Mutating a nanobody against a YCII-related protein

The starting design was a nanobody modeled against a YCII-related protein, or possibly one domain of it. All structures and binding changes described here were computed, not measured in the lab. Residues are numbered sequentially along each chain, not by an antibody scheme.

Target: MSRGEVRTVGIPDRNVSARGLVRAPWLNVGMQTFAITYVYSEDTAALDEHRPAHRAYLSALAASGSLLASGPVRQEDMTGALIIVQAPHAGAAIALLEGDPFWQQGLVLDRAVVEWNIVIGAWAETE

Starting nanobody: QVQLQESGGGLVQPGGSLRLSCAASGSGFRIILMGWYRQAPGKQREQVATILESGFIFYADSVKGRFTISRDNAKNTVYLQMNSLKPEDTAVYYCNAAYVTSRDIGDPSWGQGTQVTVSS

Predicted starting complex, target first:
Amino acid sequence: MSRGEVRTVGIPDRNVSARGLVRAPWLNVGMQTFAITYVYSEDTAALDEHRPAHRAYLSALAASGSLLASGPVRQEDMTGALIIVQAPHAGAAIALLEGDPFWQQGLVLDRAVVEWNIVIGAWAETE
Amino acid sequence: QVQLQESGGGLVQPGGSLRLSCAASGSGFRIILMGWYRQAPGKQREQVATILESGFIFYADSVKGRFTISRDNAKNTVYLQMNSLKPEDTAVYYCNAAYVTSRDIGDPSWGQGTQVTVSS
Repeated sequence: MSRGEVRTVGIPDRNVSARGLVRAPWLNVGMQTFAITYVYSEDTAALDEHRPAHRAYLSALAASGSLLASGPVRQEDMTGALIIVQAPHAGAAIALLEGDPFWQQGLVLDRAVVEWNIVIGAWAETE
Repeated sequence: QVQLQESGGGLVQPGGSLRLSCAASGSGFRIILMGWYRQAPGKQREQVATILESGFIFYADSVKGRFTISRDNAKNTVYLQMNSLKPEDTAVYYCNAAYVTSRDIGDPSWGQGTQVTVSS
């Protein structure tokens, strides 16, 4: 589905798909991809209060090329987020997110960080 | 809108030094990071150095130990001190900033670029 502004459904603006589209130049050179998971506080009122600022922060990172994707996740009765960033190492990936209002307000109870080597799929490098 | 102006590029011999500056201007924005990217002819643009609002700094492996990013918050200006320059550092260097606005959507802000040439 297309809106008044053309947009590829389900694929980021800087398309990394295997169909001959070129990955954005900044996404792969000198950078690693990190998957970061958040577990949120159960304080839904505080989450709702700070969500606009949180989304603005992550959107700015996406616009600068540091963040590939972010979205809410749910597992069992816990809510959280999966956030995909590019950074030269894990410490930098963590630091990018520590300006997030959710983190600064103590609304992230736990986080995990893993380096993610994307080998297969629309986001994988292709030849 | 945040506007960025780079300066300080030039021609230098291998082993030499240069200092780049990038001044941010505008109002109604909060800058959450600033940094430097570079692009050599025929190559992809690569991250060089980034400084976060928090003061946290990270570098590309290829420049670590030789380049230093710093910031003057009063002037909204970042600097890149480049020492021990090598021919492979030859590139156009671009300043970049991520920022937040009241509209929730920040356009990336990039400078026009400043040429650095390292050649004997």

The nanobody sat mainly against helices. Its CDR1 residue I32 rested on target Y57 and L61, while A98, V100 and P108 of CDR3 met target A60, A56 and A63, respectively. In CDR2, L52, F56 and F58 covered target P88, G91, A92, A95 and L96. Framework residues lay against target P25, W26, V29 and M31. Each candidate was built on and compared with the template, the best design up to that point.

The first candidate combined L52F in CDR2 with N96Y in CDR3. Following these mutations, the complex showed severely impaired predicted binding. Binder L52 had nestled against target A95 and L96, and binder N96 had only grazed target S64. The candidate had no reliable placement on the target, so its contacts could not be read. Either aromatic ring may have crowded its surroundings.

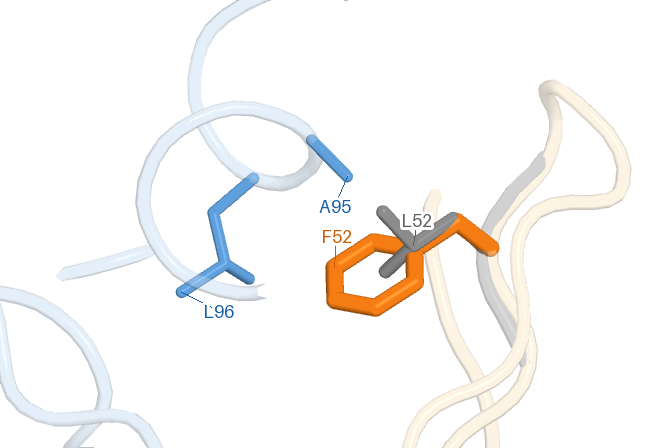
L52F laid onto the template's pose near target A95 and L96, with the old side chain gray, the new one orange and target residues blue. The close-ups each come from a single predicted structure, whose polar contacts are dashed; some don't hold up in repeat predictions, and the text doesn't count them.

In the Y99T variant, the binder's predicted hold on the target was far weaker. This CDR3 tyrosine had only brushed target A60, and the threonine version could not be positioned with confidence. So marginal a contact does not explain the result, though the ring may have supported the loop's shape.

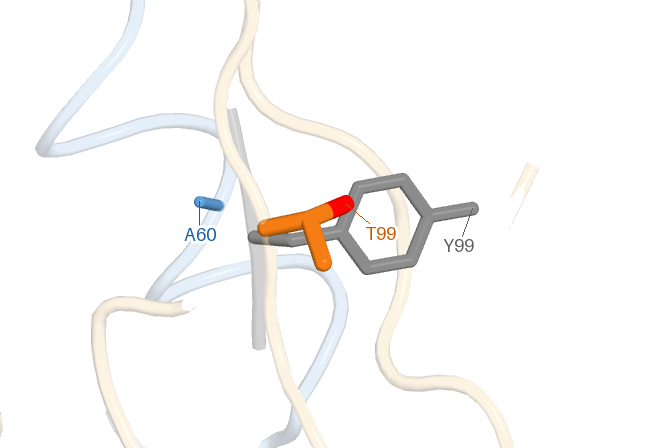
Y99T laid onto the template's pose near target A60.

The modeled complex suggested that I32T, in CDR1, greatly loosened binding. The isoleucine had pressed against target Y57 and L61, and no dependable pose emerged without it. Threonine keeps the branched shape but is smaller and carries a hydroxyl, which probably suited this hydrophobic patch poorly.

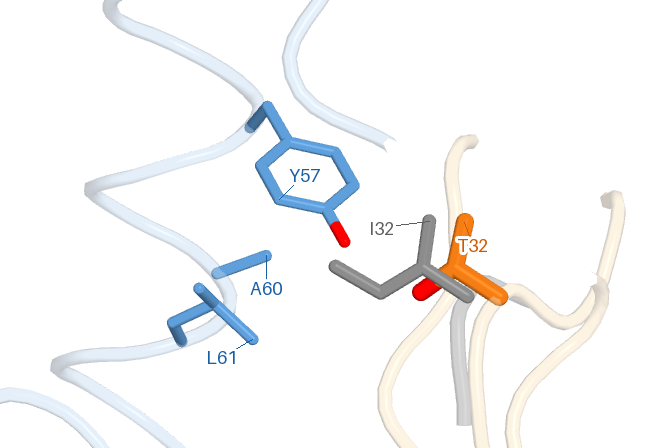
I32T laid onto the template's pose near target Y57, A60 and L61.

The L52V variant showed much poorer predicted binding, and its position on the target was uncertain. Valine is hydrophobic like leucine, but is shorter and branches closer to the backbone. It may have been unable to reach target A95 and L96 as leucine had.

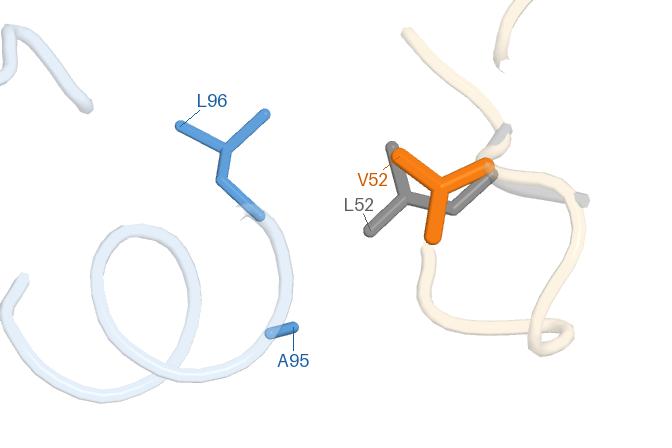
L52V laid onto the template's pose near target A95 and L96.

Following G106L and D107E, both in CDR3, the complex showed heavily impaired predicted binding, with no trustworthy pose. Binder G106 had skimmed target A63, while binder D107 had made no lasting contact. Glycine fits tight spaces and permits backbone turns that leucine resists, a plausible cause, but the two mutations could not be separated.

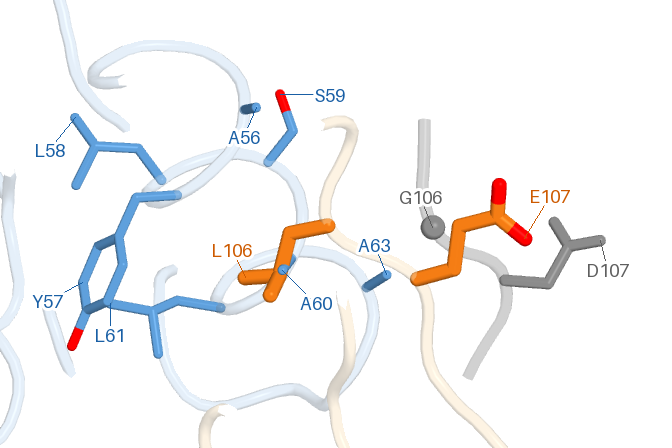
G106L and D107E laid onto the template's pose beside the target stretch from A56 to L61, and A63.

In the I32E variant, the binder's predicted hold was far weaker, and its placement was unresolved. Glutamate would bring a charge to target Y57 and L61, and shielding a charge from water without a partner is costly. Together with the threonine result, this suggested that the position needed a nonpolar side chain.

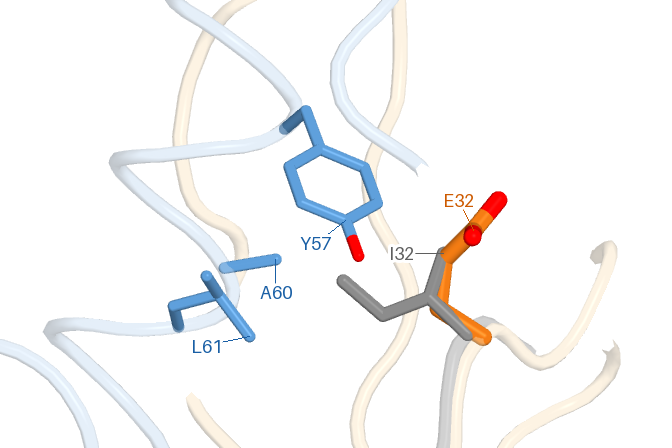
I32E laid onto the template's pose near target Y57, A60 and L61.

The modeling suggested that F58P, in CDR2, sharply loosened binding. The phenylalanine had spanned target P88, A92 and L96, whereas the proline version found no convincing pose. Proline removes that broad ring and restricts the backbone, and either change could have been responsible.

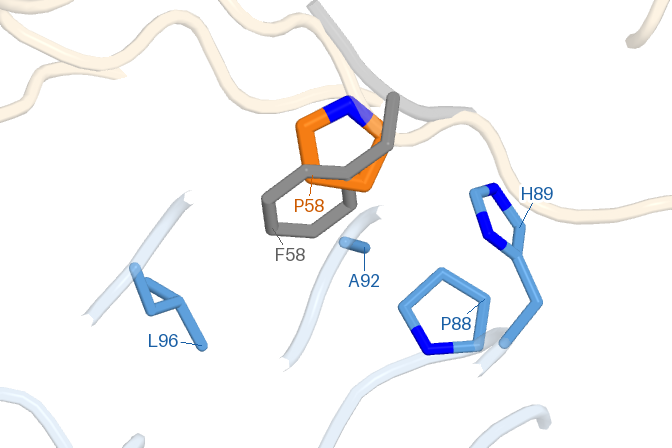
F58P laid onto the template's pose near target P88, H89, A92 and L96.

The L52M variant showed much poorer predicted binding and could not be placed reliably. Methionine is close to leucine in size and also nonpolar, but is unbranched and more flexible. The fit against target A95 and L96 therefore seemed to depend on shape as well as hydrophobicity.

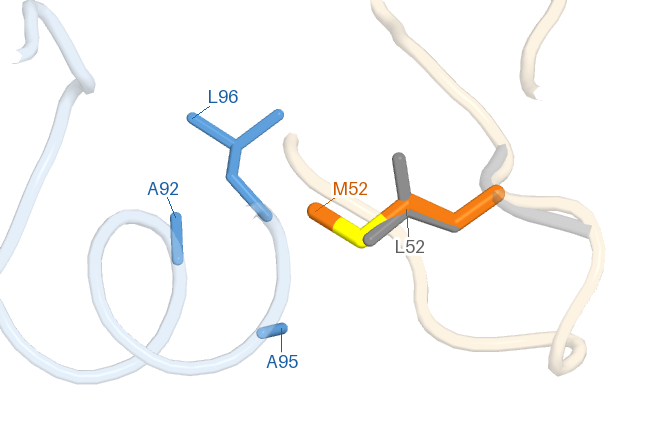
L52M laid onto the template's pose near target A92, A95 and L96.

Following F56Y in CDR2 and R103D in CDR3, the complex showed improved predicted binding. Binder F56 had lain against target G91, A92 and A95. The tyrosine stayed against both alanines and added a hydrogen bond to the backbone of A92, although binder Y37 lost its contact with target W26. Position 103 had no consistent contact as either arginine or aspartate. A ring that also offers a polar group is an appealing explanation, but the charge reversal may have contributed. This candidate became the template.

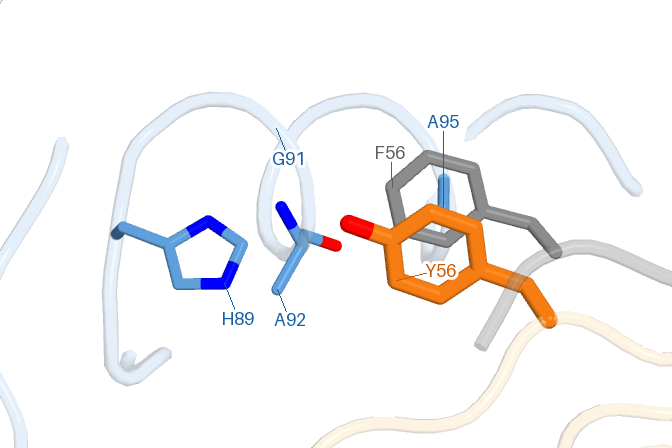
F56Y shown with target H89, G91, A92 and A95.

In the Y59N variant, the binder's predicted hold was weaker. This CDR2 position made only glancing contact with target P88 before and after. The pose shifted, and binder F58 gained a contact with target L96 relative to the template. These contacts did not explain the decline, and the tyrosine was kept.

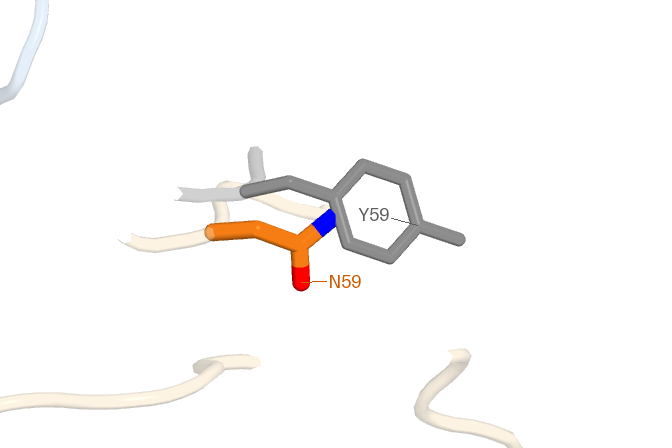
Y59N, with no target residue close enough to be drawn.

The modeling suggested that L52A greatly loosened binding, leaving no credible pose. Alanine cuts the side chain back to a methyl group, presumably leaving a gap beside target A95 and L96. Like valine and methionine, it could not reproduce leucine's outline.

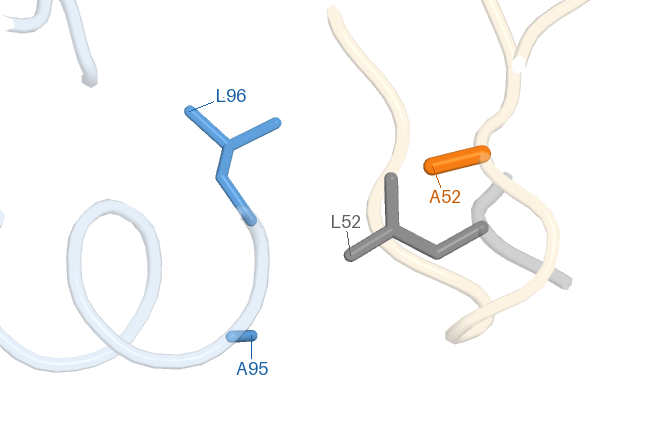
L52A laid onto the template's pose near target A95 and L96.

The D104L variant showed better predicted binding. This CDR3 aspartate had made no sustained contact, whereas the leucine settled against target P52 and A53. These nonpolar helix residues offer little to a charged side chain, so the gain probably came from extending the hydrophobic interface. D104L joined F56Y and R103D in the template.

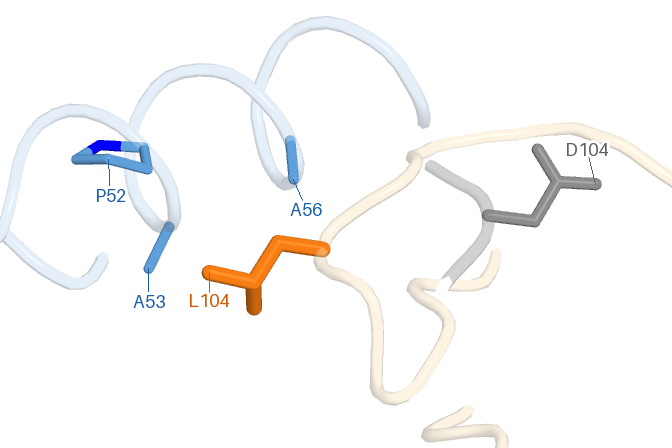
D104L near target P52, A53 and A56, with the previous binder laid onto the new pose.

Following L52K and L104F together, the complex showed severely impaired predicted binding and no dependable pose. Lysine put a charge where leucine had met target A95 and L96, and phenylalanine put a larger ring where leucine had met target P52 and A53. The earlier results at binder position 52 made lysine the likelier cause, but L104F was not tested alone.

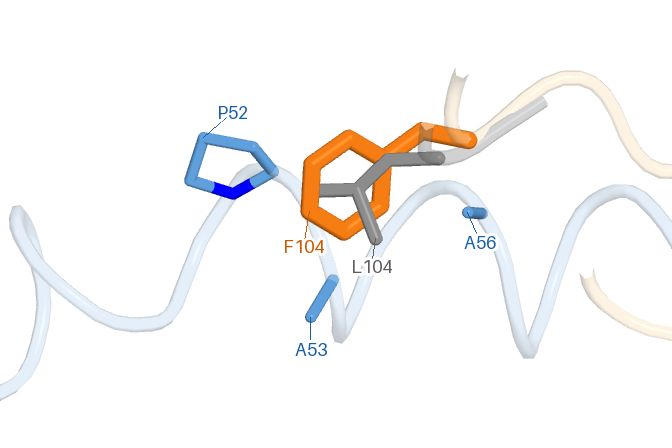
L104F laid onto the template's pose near target P52, A53 and A56.

In the variant carrying A98W and G106L, both in CDR3, the predicted hold was far weaker and the placement uncertain. Binder A98 had sat against target A60, and binder G106 had lightly touched target A56, S59 and A60. Both mutations added bulk close to the helix, where there may have been no room. G106L had now appeared in two such candidates, though never by itself.

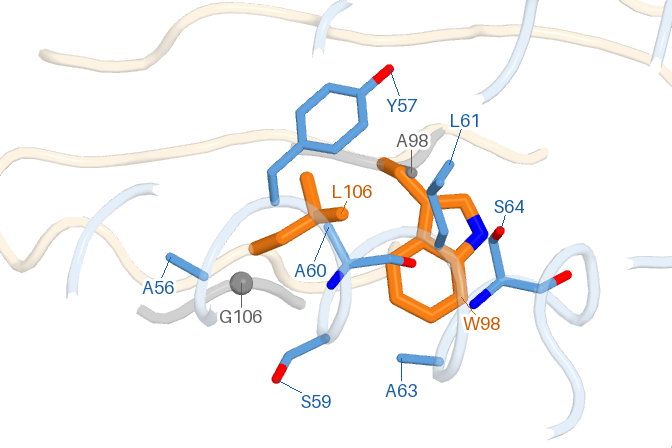
A98W and G106L laid onto the template's pose near target A56, Y57, S59, A60, L61, A63 and S64.

The modeled complex suggested that P108S, in CDR3, tightened binding. The proline had leaned on target A63. Serine kept that contact, reached target S64 and formed a hydrogen bond to the backbone of A63. Unlike proline, serine can donate hydrogen bonds, which probably suited this end of the helix. The mutation was carried forward.

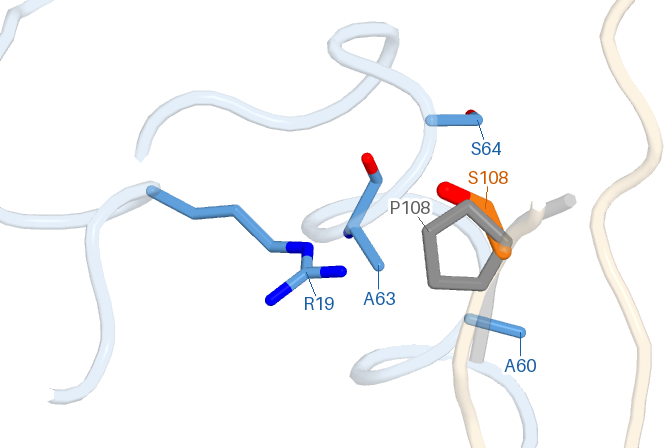
P108S shown with target R19, A60, A63 and S64.

The best design overall carried F56Y, R103D, D104L and P108S. Its interface was confidently modeled, and its predicted binding was far better than that of the starting nanobody.

Final nanobody: QVQLQESGGGLVQPGGSLRLSCAASGSGFRIILMGWYRQAPGKQREQVATILESGYIFYADSVKGRFTISRDNAKNTVYLQMNSLKPEDTAVYYCNAAYVTSDLIGDSSWGQGTQVTVSS

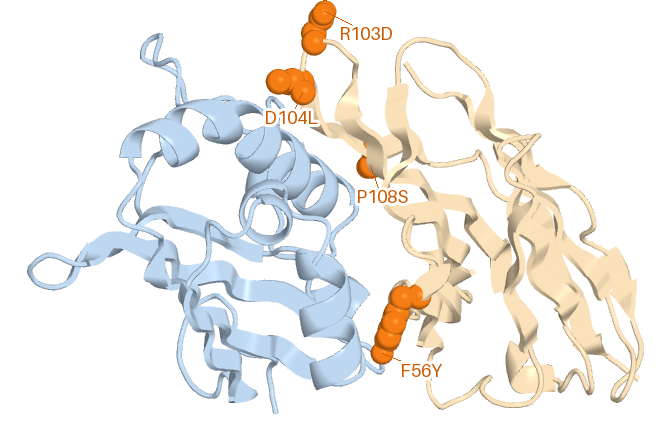
The whole final complex, with the target pale blue, the binder pale orange and the side chains that differ from the start as orange spheres.

For this target, the predictions favored closely fitted nonpolar side chains in the binder: I32 against target Y57, A60 and L61, L52 against target A95 and L96, and F58 across target P88, A92 and L96. Leucine at 104 extended that surface to target P52 and A53. A small hydrogen-bonding residue suited position 108, beside target A63 and S64. Tyrosine at 56 lay against target A92 and A95, but was tested only with R103D, and its hydrogen bond was not evident in the final model. Binder V100 met target A56, and framework R45, E46 and Q47 met target W26, V29 and M31, though none was varied.

The predictions disfavored polar or charged residues at binder position 32, every replacement tried at 52, proline at 58, and exchanging Y59 or Y99 for small polar residues, despite their faint contacts. Less certainly, since the evidence came from paired mutations, they favored keeping binder positions 98 and 106 small where they face the target helix.